Side chains at the interface of a minibinder and a MerR regulator

The target was a transcriptional regulator of the MerR family. Its binding site comprised a largely nonpolar helix face and neighboring strands and loops bearing aromatic and acidic side chains.

Target sequence: MGNNVKDKYFTVSEFAKLCGVQRKTLIFYDKIGIFSPEYRDENNYRLYSLSQYDTFTILLELRELDVSLDEIKKYLYNRTPQEYIRLLKDEKSKATLKIKKLEKMIYNLTNKIGVAQKGMKEFENNKVYIKKCEEEYLILSDLSSSSQNEIMMDVINFVKYCDENNIYDGYPIGAIVRKSDVENKKFNTLSKLFIKLDNKINNNKLFIKPSVKYVCINHKGDYESTYKSYEKILKFVKENNYKIIGDSYENTLLDFFALKNEKEYLTEIMIRVEKI

Starting binder, 63 residues in three helices: GKNLIMLLAQPADAIRNPRFSDALERLIASGDLQTPEDAKRAYRRFRRQERERNRERGLRRGF

In silico complex, binder last:
């Protein structure tokens, strides 16, 4: 430092203080090659120039905008108005995607809360009833009838498929028992899983559950005790001159996430009927 | 049976994690996933591992 230009250099400690950062930050940026001292003295100590202060200030502002260190490295020493605009547009786009993701989370939570609230309201309602429901959009997946291991793999693959295709509006996955299995009292044999969506999508697994009359019951108990509720349905339809004309839909209302005791799980069972 | 199948179908955002679905596939292959309690145990283990993983990532981000 024999002249006025060299007398204007700062040690790592001095430059860190000037910039309002820790020394370790400057050392790290040097090690990864993003921001390095202009000189090193005979003892290999880092020396920063005053002109480097302006460059480092730009680095700090870009970090506040959540710009990656790799993007900063490309931009910092080759900046043009065109690259500045591109970098800002990319960060704006990233922030927009984060907002959309959070908005979807709120939407999903709203539906999850609604399902749980319905379950709480219906928790003590064990009567069989007839209702006409609105049309619903379901995404279906067939379950194998072979082995439990194959059925479990079908479940895992359906969950993966739904995740990969963004098929989720907050509703729990439901199950379908085939009409013939209901008639033969095979209530634990599942033919399909389904997930409900609020809006129709272009997908080859889409099924439109029709707006028709259903016999319904709220089943309180684990999923293997549903025979108790199906027996009530079968008695009701016989006594009131209805006939079952479709598959059974088992809609989860309260499950493992809401309740410790599986005897308190709540499942809405719905089967299409016609008056005889 | 049906309790195990429905329990596997109901995991919310956690089961959509590929690390958890891979763990379930390994348990199926080894024959260690046979009962609802096996699935619950797998889920508890996964949640513990994810909390530990997130704690370690939080420490690294503090540089």
């Amino acid at each position: 430092m024999g002249n006025n230009v060299k007398d204007k250099y700062f040690t790592v400690s001095e430059f860190a203080k000037l910039c309002g950062v820790q020394r370790k930050t400057l050392i790290f940026y040097d090690k990864i090659g993003i921001f390095s001292p202009e000189y090193r003295d005979e003892n290999n100590y880092r020396l920063y120039s005053l002109s480097q202060y302006d460059t480092f200030t730009i680095l700090l502002e870009l970090r506040e905008l959540d710009v990656s260190l790799d993007e900063i490295k490309k931009y910092l020493y080759n900046r043009t108005p065109q690259e500045y605009i591109r970098l800002l547009k990319d960060e704006k786009s990233k922030a927009t995607l984060k907002i959309k993701k959070l908005e979807k989370m709120i939407y999903n939570l709203t539906n999850k809360i609604g399902v749980a609230q319905k379950g709480m309201k219906e928790f003590e309602n064990n009567k069989v009833y007839i209702k006409k429901c609105e049309e619903e959009y379901l995404i279906l997946s067939d379950l194998s009838s072979s082995s439990q291991n194959e059925i479990m793999m079908d479940v895992i693959n359906f969950v993966k498929y739904c995740d990969e295709n963004n098929i989720y509006d907050g509703y729990p996955i439901g199950a379908i028992v085939r009409k013939s299995d209901v008639e033969n009292k095979k209530f634990n044999t599942l033919s399909k899983l389904f997930i409900k969506l609020d809006n129709k999508i272009n997908n080859n697994k889409l099924f439109i559950k029709p707006s028709v009359k259903y016999v319904c019951i709220n089943h309180k108990g684990d999923y293997e005790s549903t025979y108790k509720s199906y027996e009530k349905i079968l008695k009701f339809v016989k006594e009131n001159n209805y006939k079952i004309i479709g598959d059974s839909y088992e809609n989860t209302l309260l499950d493992f996430f809401a309740l410790k005791n599986e005897k308190e799980y709540l499942t809405e069972i719905m089967i299409r009927v016609e008056k005889i | 049976g049906k309790n195990l199948i429905m329990l596997l179908a109901q995991p919310a955002d956690a089961i959509r994690n590929p690390r958890f679905s891979d763990a379930l596939e390994r348990l199926i292959a080894s024959g260690d996933l046979q009962t609802p309690e096996d699935a619950k145990r797998a889920y508890r283990r996964f949640r513990r591992q994810e909390r530990e993983r997130n704690r370690e990532r939080g420490l690294r981000r503090g540089f």

All structures and binding effects described here were computed, and none was measured. Each variant was made from, and compared with, the current lead, initially the starting design. Swaps always refer to binder residues.

The binder bearing I5M and Y43M was predicted to engage the target about as tightly as the current lead, which was retained. In helix 1, Met5 kept isoleucine's contacts with target Ile151 and Met152 and added Gln148 and Val155. In helix 3, Met43 kept target Phe256 but lost Phe257. Gain and loss may have balanced.

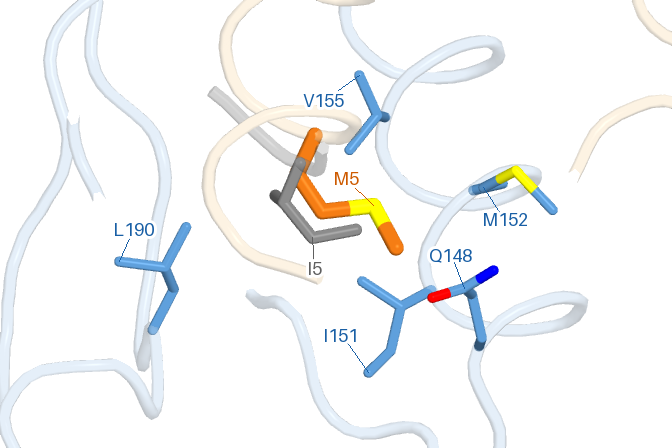
I5M beside target Gln148, Ile151, Met152 and Val155, with the old side chain gray, the new one orange and target residues blue. In every panel, a dashed line is a polar contact in that particular model; the description keeps to bonds found in a majority of the models.

G62R and F63R together seemed inconsequential for predicted binding. Position 62 had no lasting target contact either way, and position 63 merely went from grazing target Lys24 to grazing Tyr29.

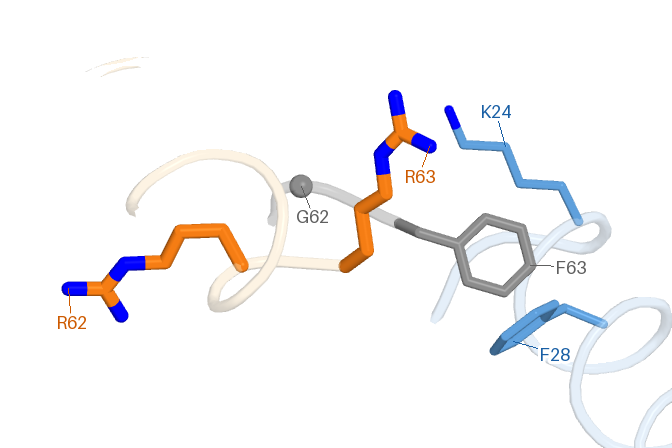
G62R and F63R with target Lys24 and Phe28.

If tested, Q10M with Q34I was expected to come out behind the current lead. Binder Gln10 had hydrogen-bonded to target Thr252 and the Ile173 backbone. Methionine, lacking the amide, instead lay against target Tyr223, Asp255 and Phe257. Loop position 34 only brushed the target, making position 10 the likelier cause, though neither swap was isolated.

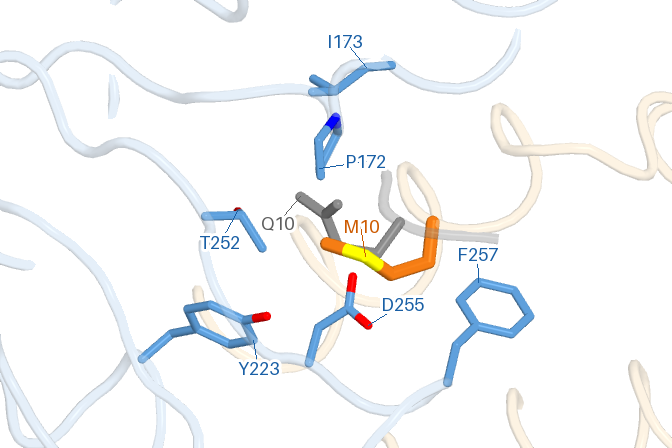
Q10M among target Ile173, Tyr223, Thr252, Asp255 and Phe257.

With N3K and L4E, the modelled binder held the target less firmly. Lys3 formed a salt bridge with target Glu262 but gave up asparagine's hydrogen bonds to the target loop from Asp222 to Glu224. Glu4 lost leucine's packing against target Gln148 and Met152 and sat near target Glu224, where like charges probably repelled.

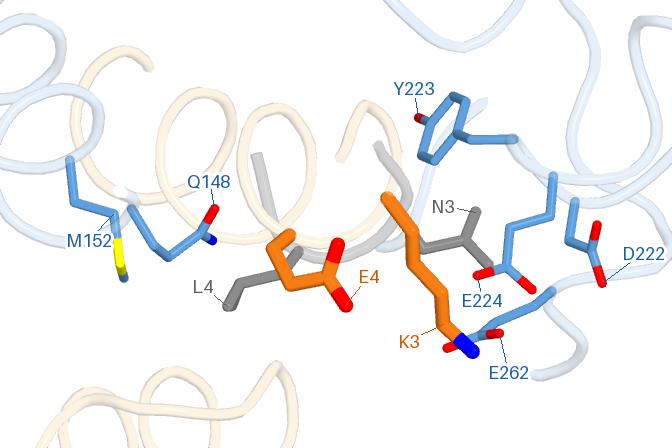
N3K and L4E with target Met152, Asp222, Glu224 and Glu262.

The variant bearing E25Q and I28N was predicted to bind less tightly than the current lead. In helix 2, neutral Gln25 lost the salt bridge to target Lys160. Asn28 hydrogen-bonded to the target's Asn149 backbone but lost contact with Met153, and a polar amide may have suited this methionine-rich surface poorly.

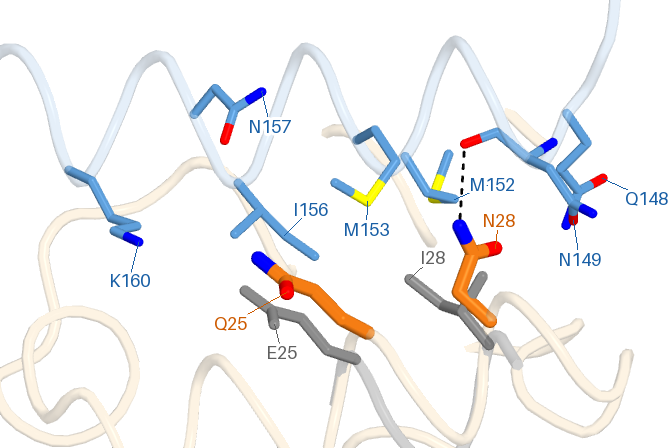
E25Q and I28N facing target Asn149, Met152, Met153 and Lys160.

I28V and L33R appeared strongly unfavorable to predicted binding. Binder Ile28 and the loop residue Leu33 had both covered target Met152. Neither replacement kept a stable contact, and the binder shifted position, perhaps because a shorter side chain and a charged one could not maintain that nonpolar patch.

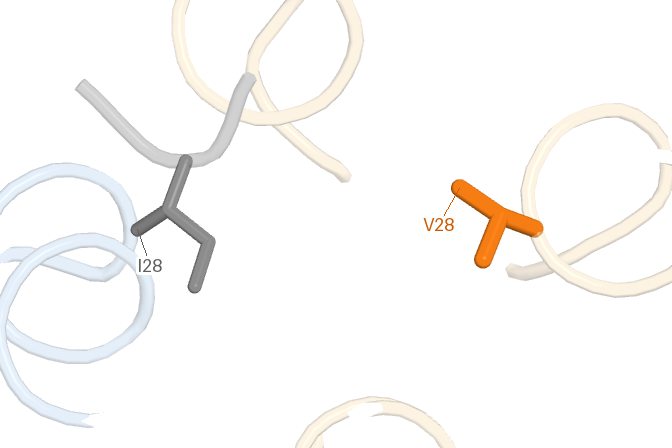
I28V, with the old binder superimposed on the new pose.

I15Y with K40Y was expected to come out roughly level with the current lead, which stayed. In helix 1, Tyr15 only skimmed target Val159, where isoleucine had packed. In helix 3, Tyr40 kept target Phe256 and added a hydrogen bond to Tyr265, possibly compensating.

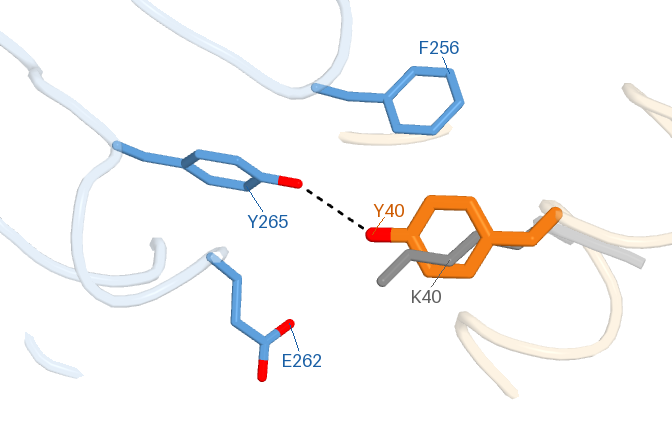
K40Y near target Phe256, Glu262 and Tyr265.

With K2Y and I28V, the modelled grip was far weaker. At the start of helix 1, Lys2 had paired with target Glu250 and hydrogen-bonded to Thr226 and the Phe187 and Tyr223 backbones. Tyrosine preserved the packing and hydrogen-bonded to Glu250, but lacked the charge and wider network. Val28 retained isoleucine's partners here, which pointed toward the lysine, although both variants containing I28V fared badly.

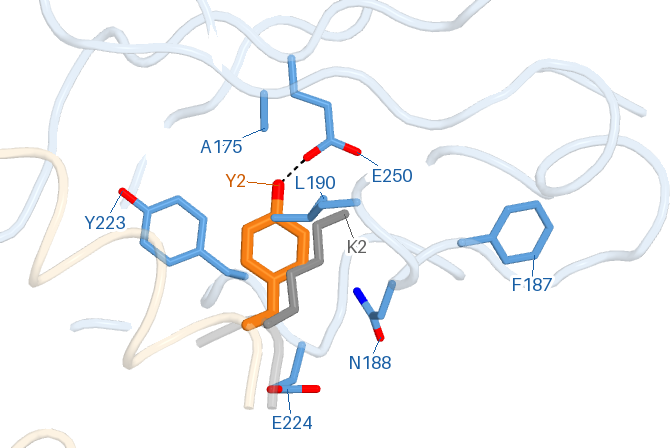
K2Y among target Phe187, Asn188, Tyr223 and Glu250.

The binder bearing K2I and M6V was predicted to engage the target less tightly. Ile2 offered packing without lysine's salt bridge or hydrogen bonds. Binder Met6 had reached target Ala175, Leu190 and Tyr223, whereas the shorter valine reached only Tyr223. Either loss could have mattered.

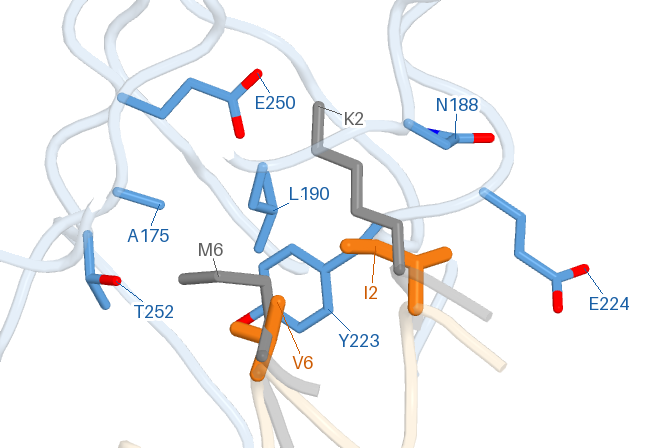
K2I and M6V with target Ala175, Leu190, Tyr223 and Glu250.

R16K and L24F seemed to leave predicted binding much the same and were not kept. In helix 1, Lys16 retained target Tyr168 but lost Asp163. In helix 2, Phe24 scarcely met target Ile156, leucine's former partner. A new salt bridge from binder Lys40 to target Glu262 may have offset these losses.

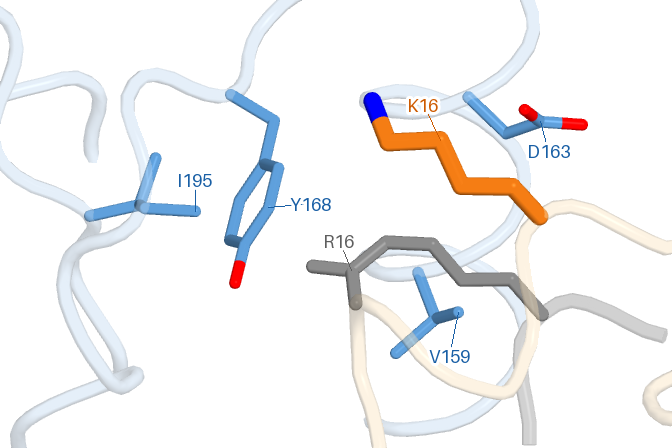
R16K near target Val159, Asp163 and Tyr168.

If tested, G1N with A9L was expected to roughly match the current lead, which again stayed. Position 1 hydrogen-bonded to target Gln148 through its backbone with either residue. Leu9 extended alanine's contact with target Ile173 to Val155 and Leu193, but binder Asn3, Met6 and Gln10 lost some contacts, perhaps cancelling the benefit.

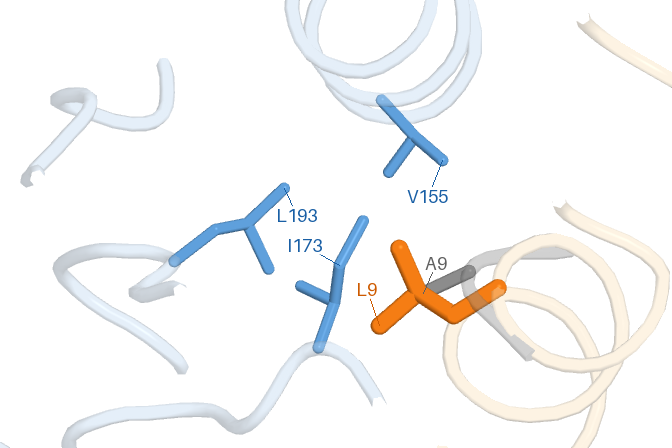
A9L beside target Val155, Ile173 and Leu193.

With L4F and R16I, the modelled binder held the target much less firmly. Phe4 kept target Gln148 and Met152, while Ile16 kept target Tyr168 but lost Asp163. Binder Gly1, Ile5 and Met6 also lost contacts, so the bulky ring may have disturbed its neighbors, but the contacts did not fully explain so large a drop.

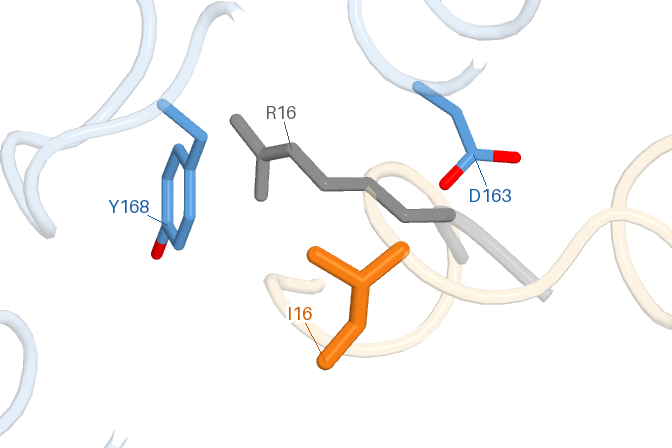
R16I with target Asp163 and Tyr168, the old binder superimposed on the new pose.

The variant bearing R16M and R60D was predicted to bind more tightly and became the current lead, carrying both swaps forward. Met16 kept arginine's contacts with target Asp163 and Tyr168 and added Val159. Nearby, binder Ala12 and Ile15 gained packing, although Gln10 lost its hydrogen bonds. Position 60 in helix 3 had no lasting contact either way, so the flexible, nonpolar methionine was the more plausible contributor.

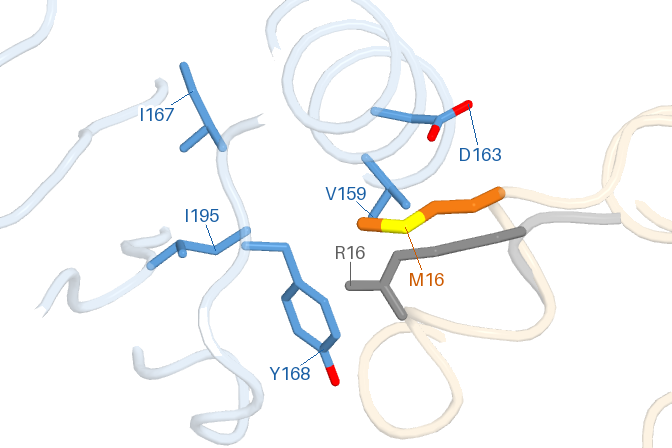
R16M beside target Val159, Asp163 and Tyr168.

Placed in this new lead, I5T and Y43M appeared very unfavorable to predicted binding. Thr5 hydrogen-bonded to target Gln148 but lost Met152, and Met43 held neither target Phe256 nor Phe257. Because Y43M had been tolerated alongside I5M, a small polar residue at position 5 was the stronger suspect.

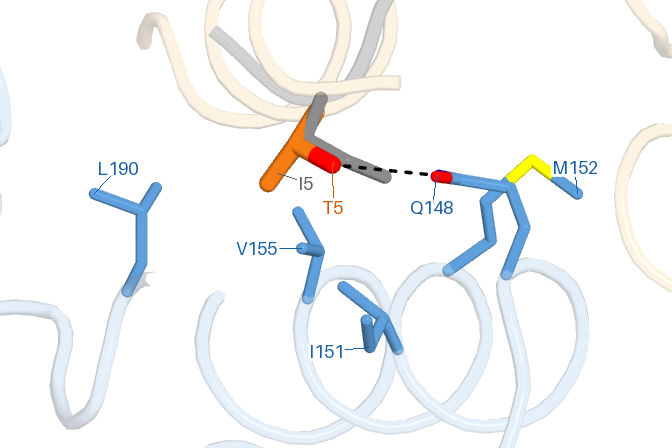
I5T with target Gln148, Ile151 and Met152.

P11F with R61L was expected to come out ahead, and both swaps entered the current lead. In helix 1, Pro11 had touched only target Phe257, whereas Phe11 lay against Phe256 too. Aromatic packing, and perhaps removing a helical proline, could explain the gain. Leu61 gave up arginine's salt bridge to target Asp66 without finding another partner, and its own effect was unresolved.

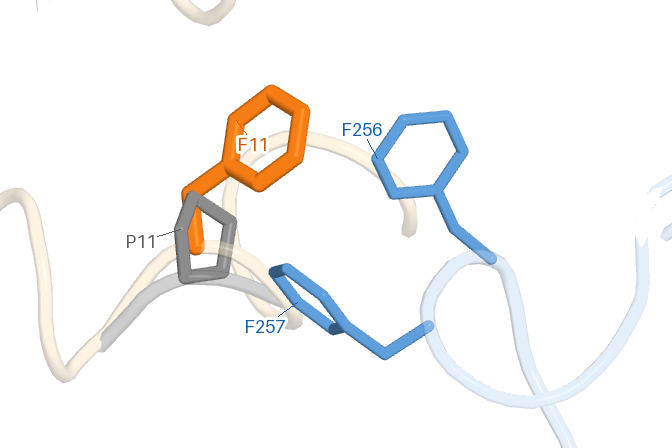
P11F beside target Phe256 and Phe257.

With I15Y and M16I, the modelled binder held the target less firmly. Tyr15 lost isoleucine's packing against target Ile156 and Val159, and Ile16 no longer reached target Tyr168. The ring may have been too bulky and the branched chain too short.

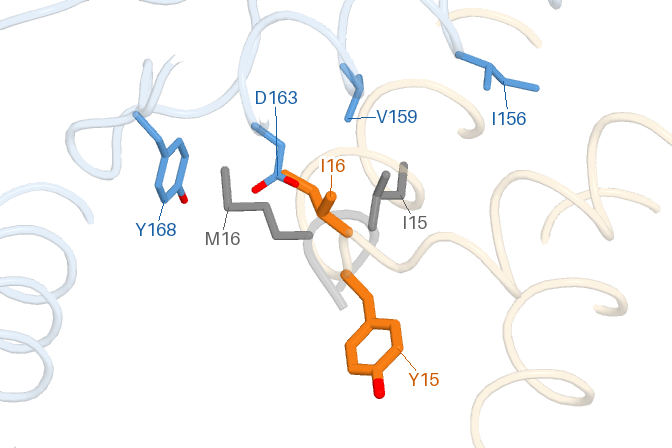
I15Y and M16I with target Ile156, Val159, Asp163 and Tyr168.

The binder bearing I5K and M6F was predicted to engage the target far less tightly, in a shifted pose. Lys5 left target Ile151 and Met152 for the Glu250 pocket that binder Lys2 had occupied, while Phe6 left methionine's site for target Met152. The nonpolar helix face probably accommodated a charge poorly.

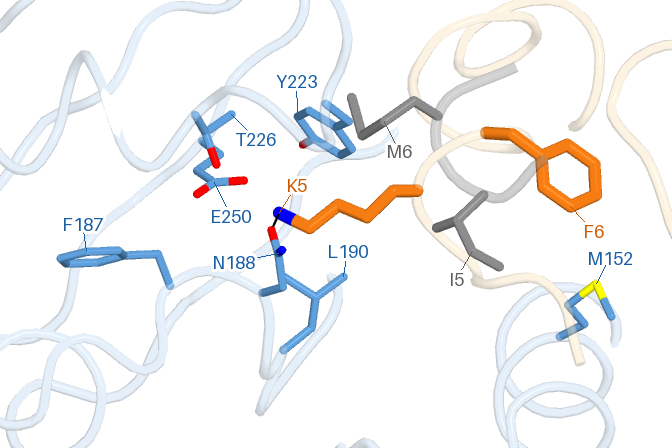
I5K and M6F with target Met152, Asn188, Tyr223 and Glu250, the old binder superimposed on the new pose.

The best design overall carried P11F, R16M, R60D and R61L. Its predicted binding was far better than that of the start, and its interface was modelled with confidence.

Final sequence: GKNLIMLLAQFADAIMNPRFSDALERLIASGDLQTPEDAKRAYRRFRRQERERNRERGLDLGF

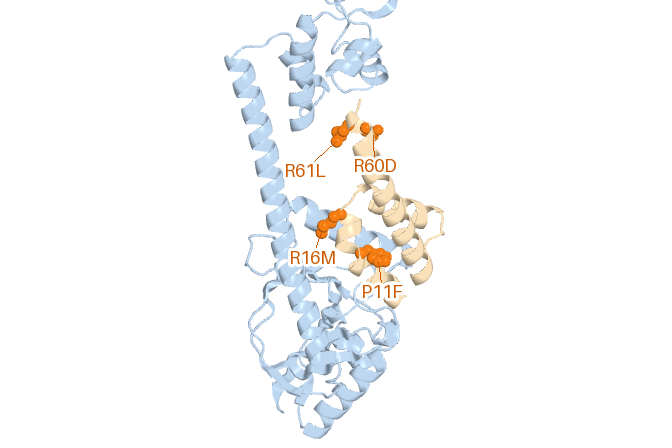
The whole final complex, with the target pale blue, the binder pale orange and side chains that differ from the start as orange spheres.

The predictions favored an interface carried mainly by helix 1. Its polar end suited Lys2, paired with target Glu250, and Asn3, hydrogen-bonded to the target's acidic loop. Nonpolar side chains followed: leucine at position 4, isoleucine or methionine at 5, methionine at 6, an aromatic ring at 11 facing the target's paired phenylalanines, isoleucine at 15 and a long, unbranched methionine at 16. Binder Gln10 seemed worth keeping, although its hydrogen bonds came and went. Support came from binder Ile28 and Leu33 over target Met152, and from binder Glu25 beside target Lys160, while the binder's tail tolerated change. With the caution that every swap came in a pair, the predictions argued against removing the charge at position 2, shortening 6 or 28, branching at 16, or putting polar or charged side chains at 4, 5, 28 and 33.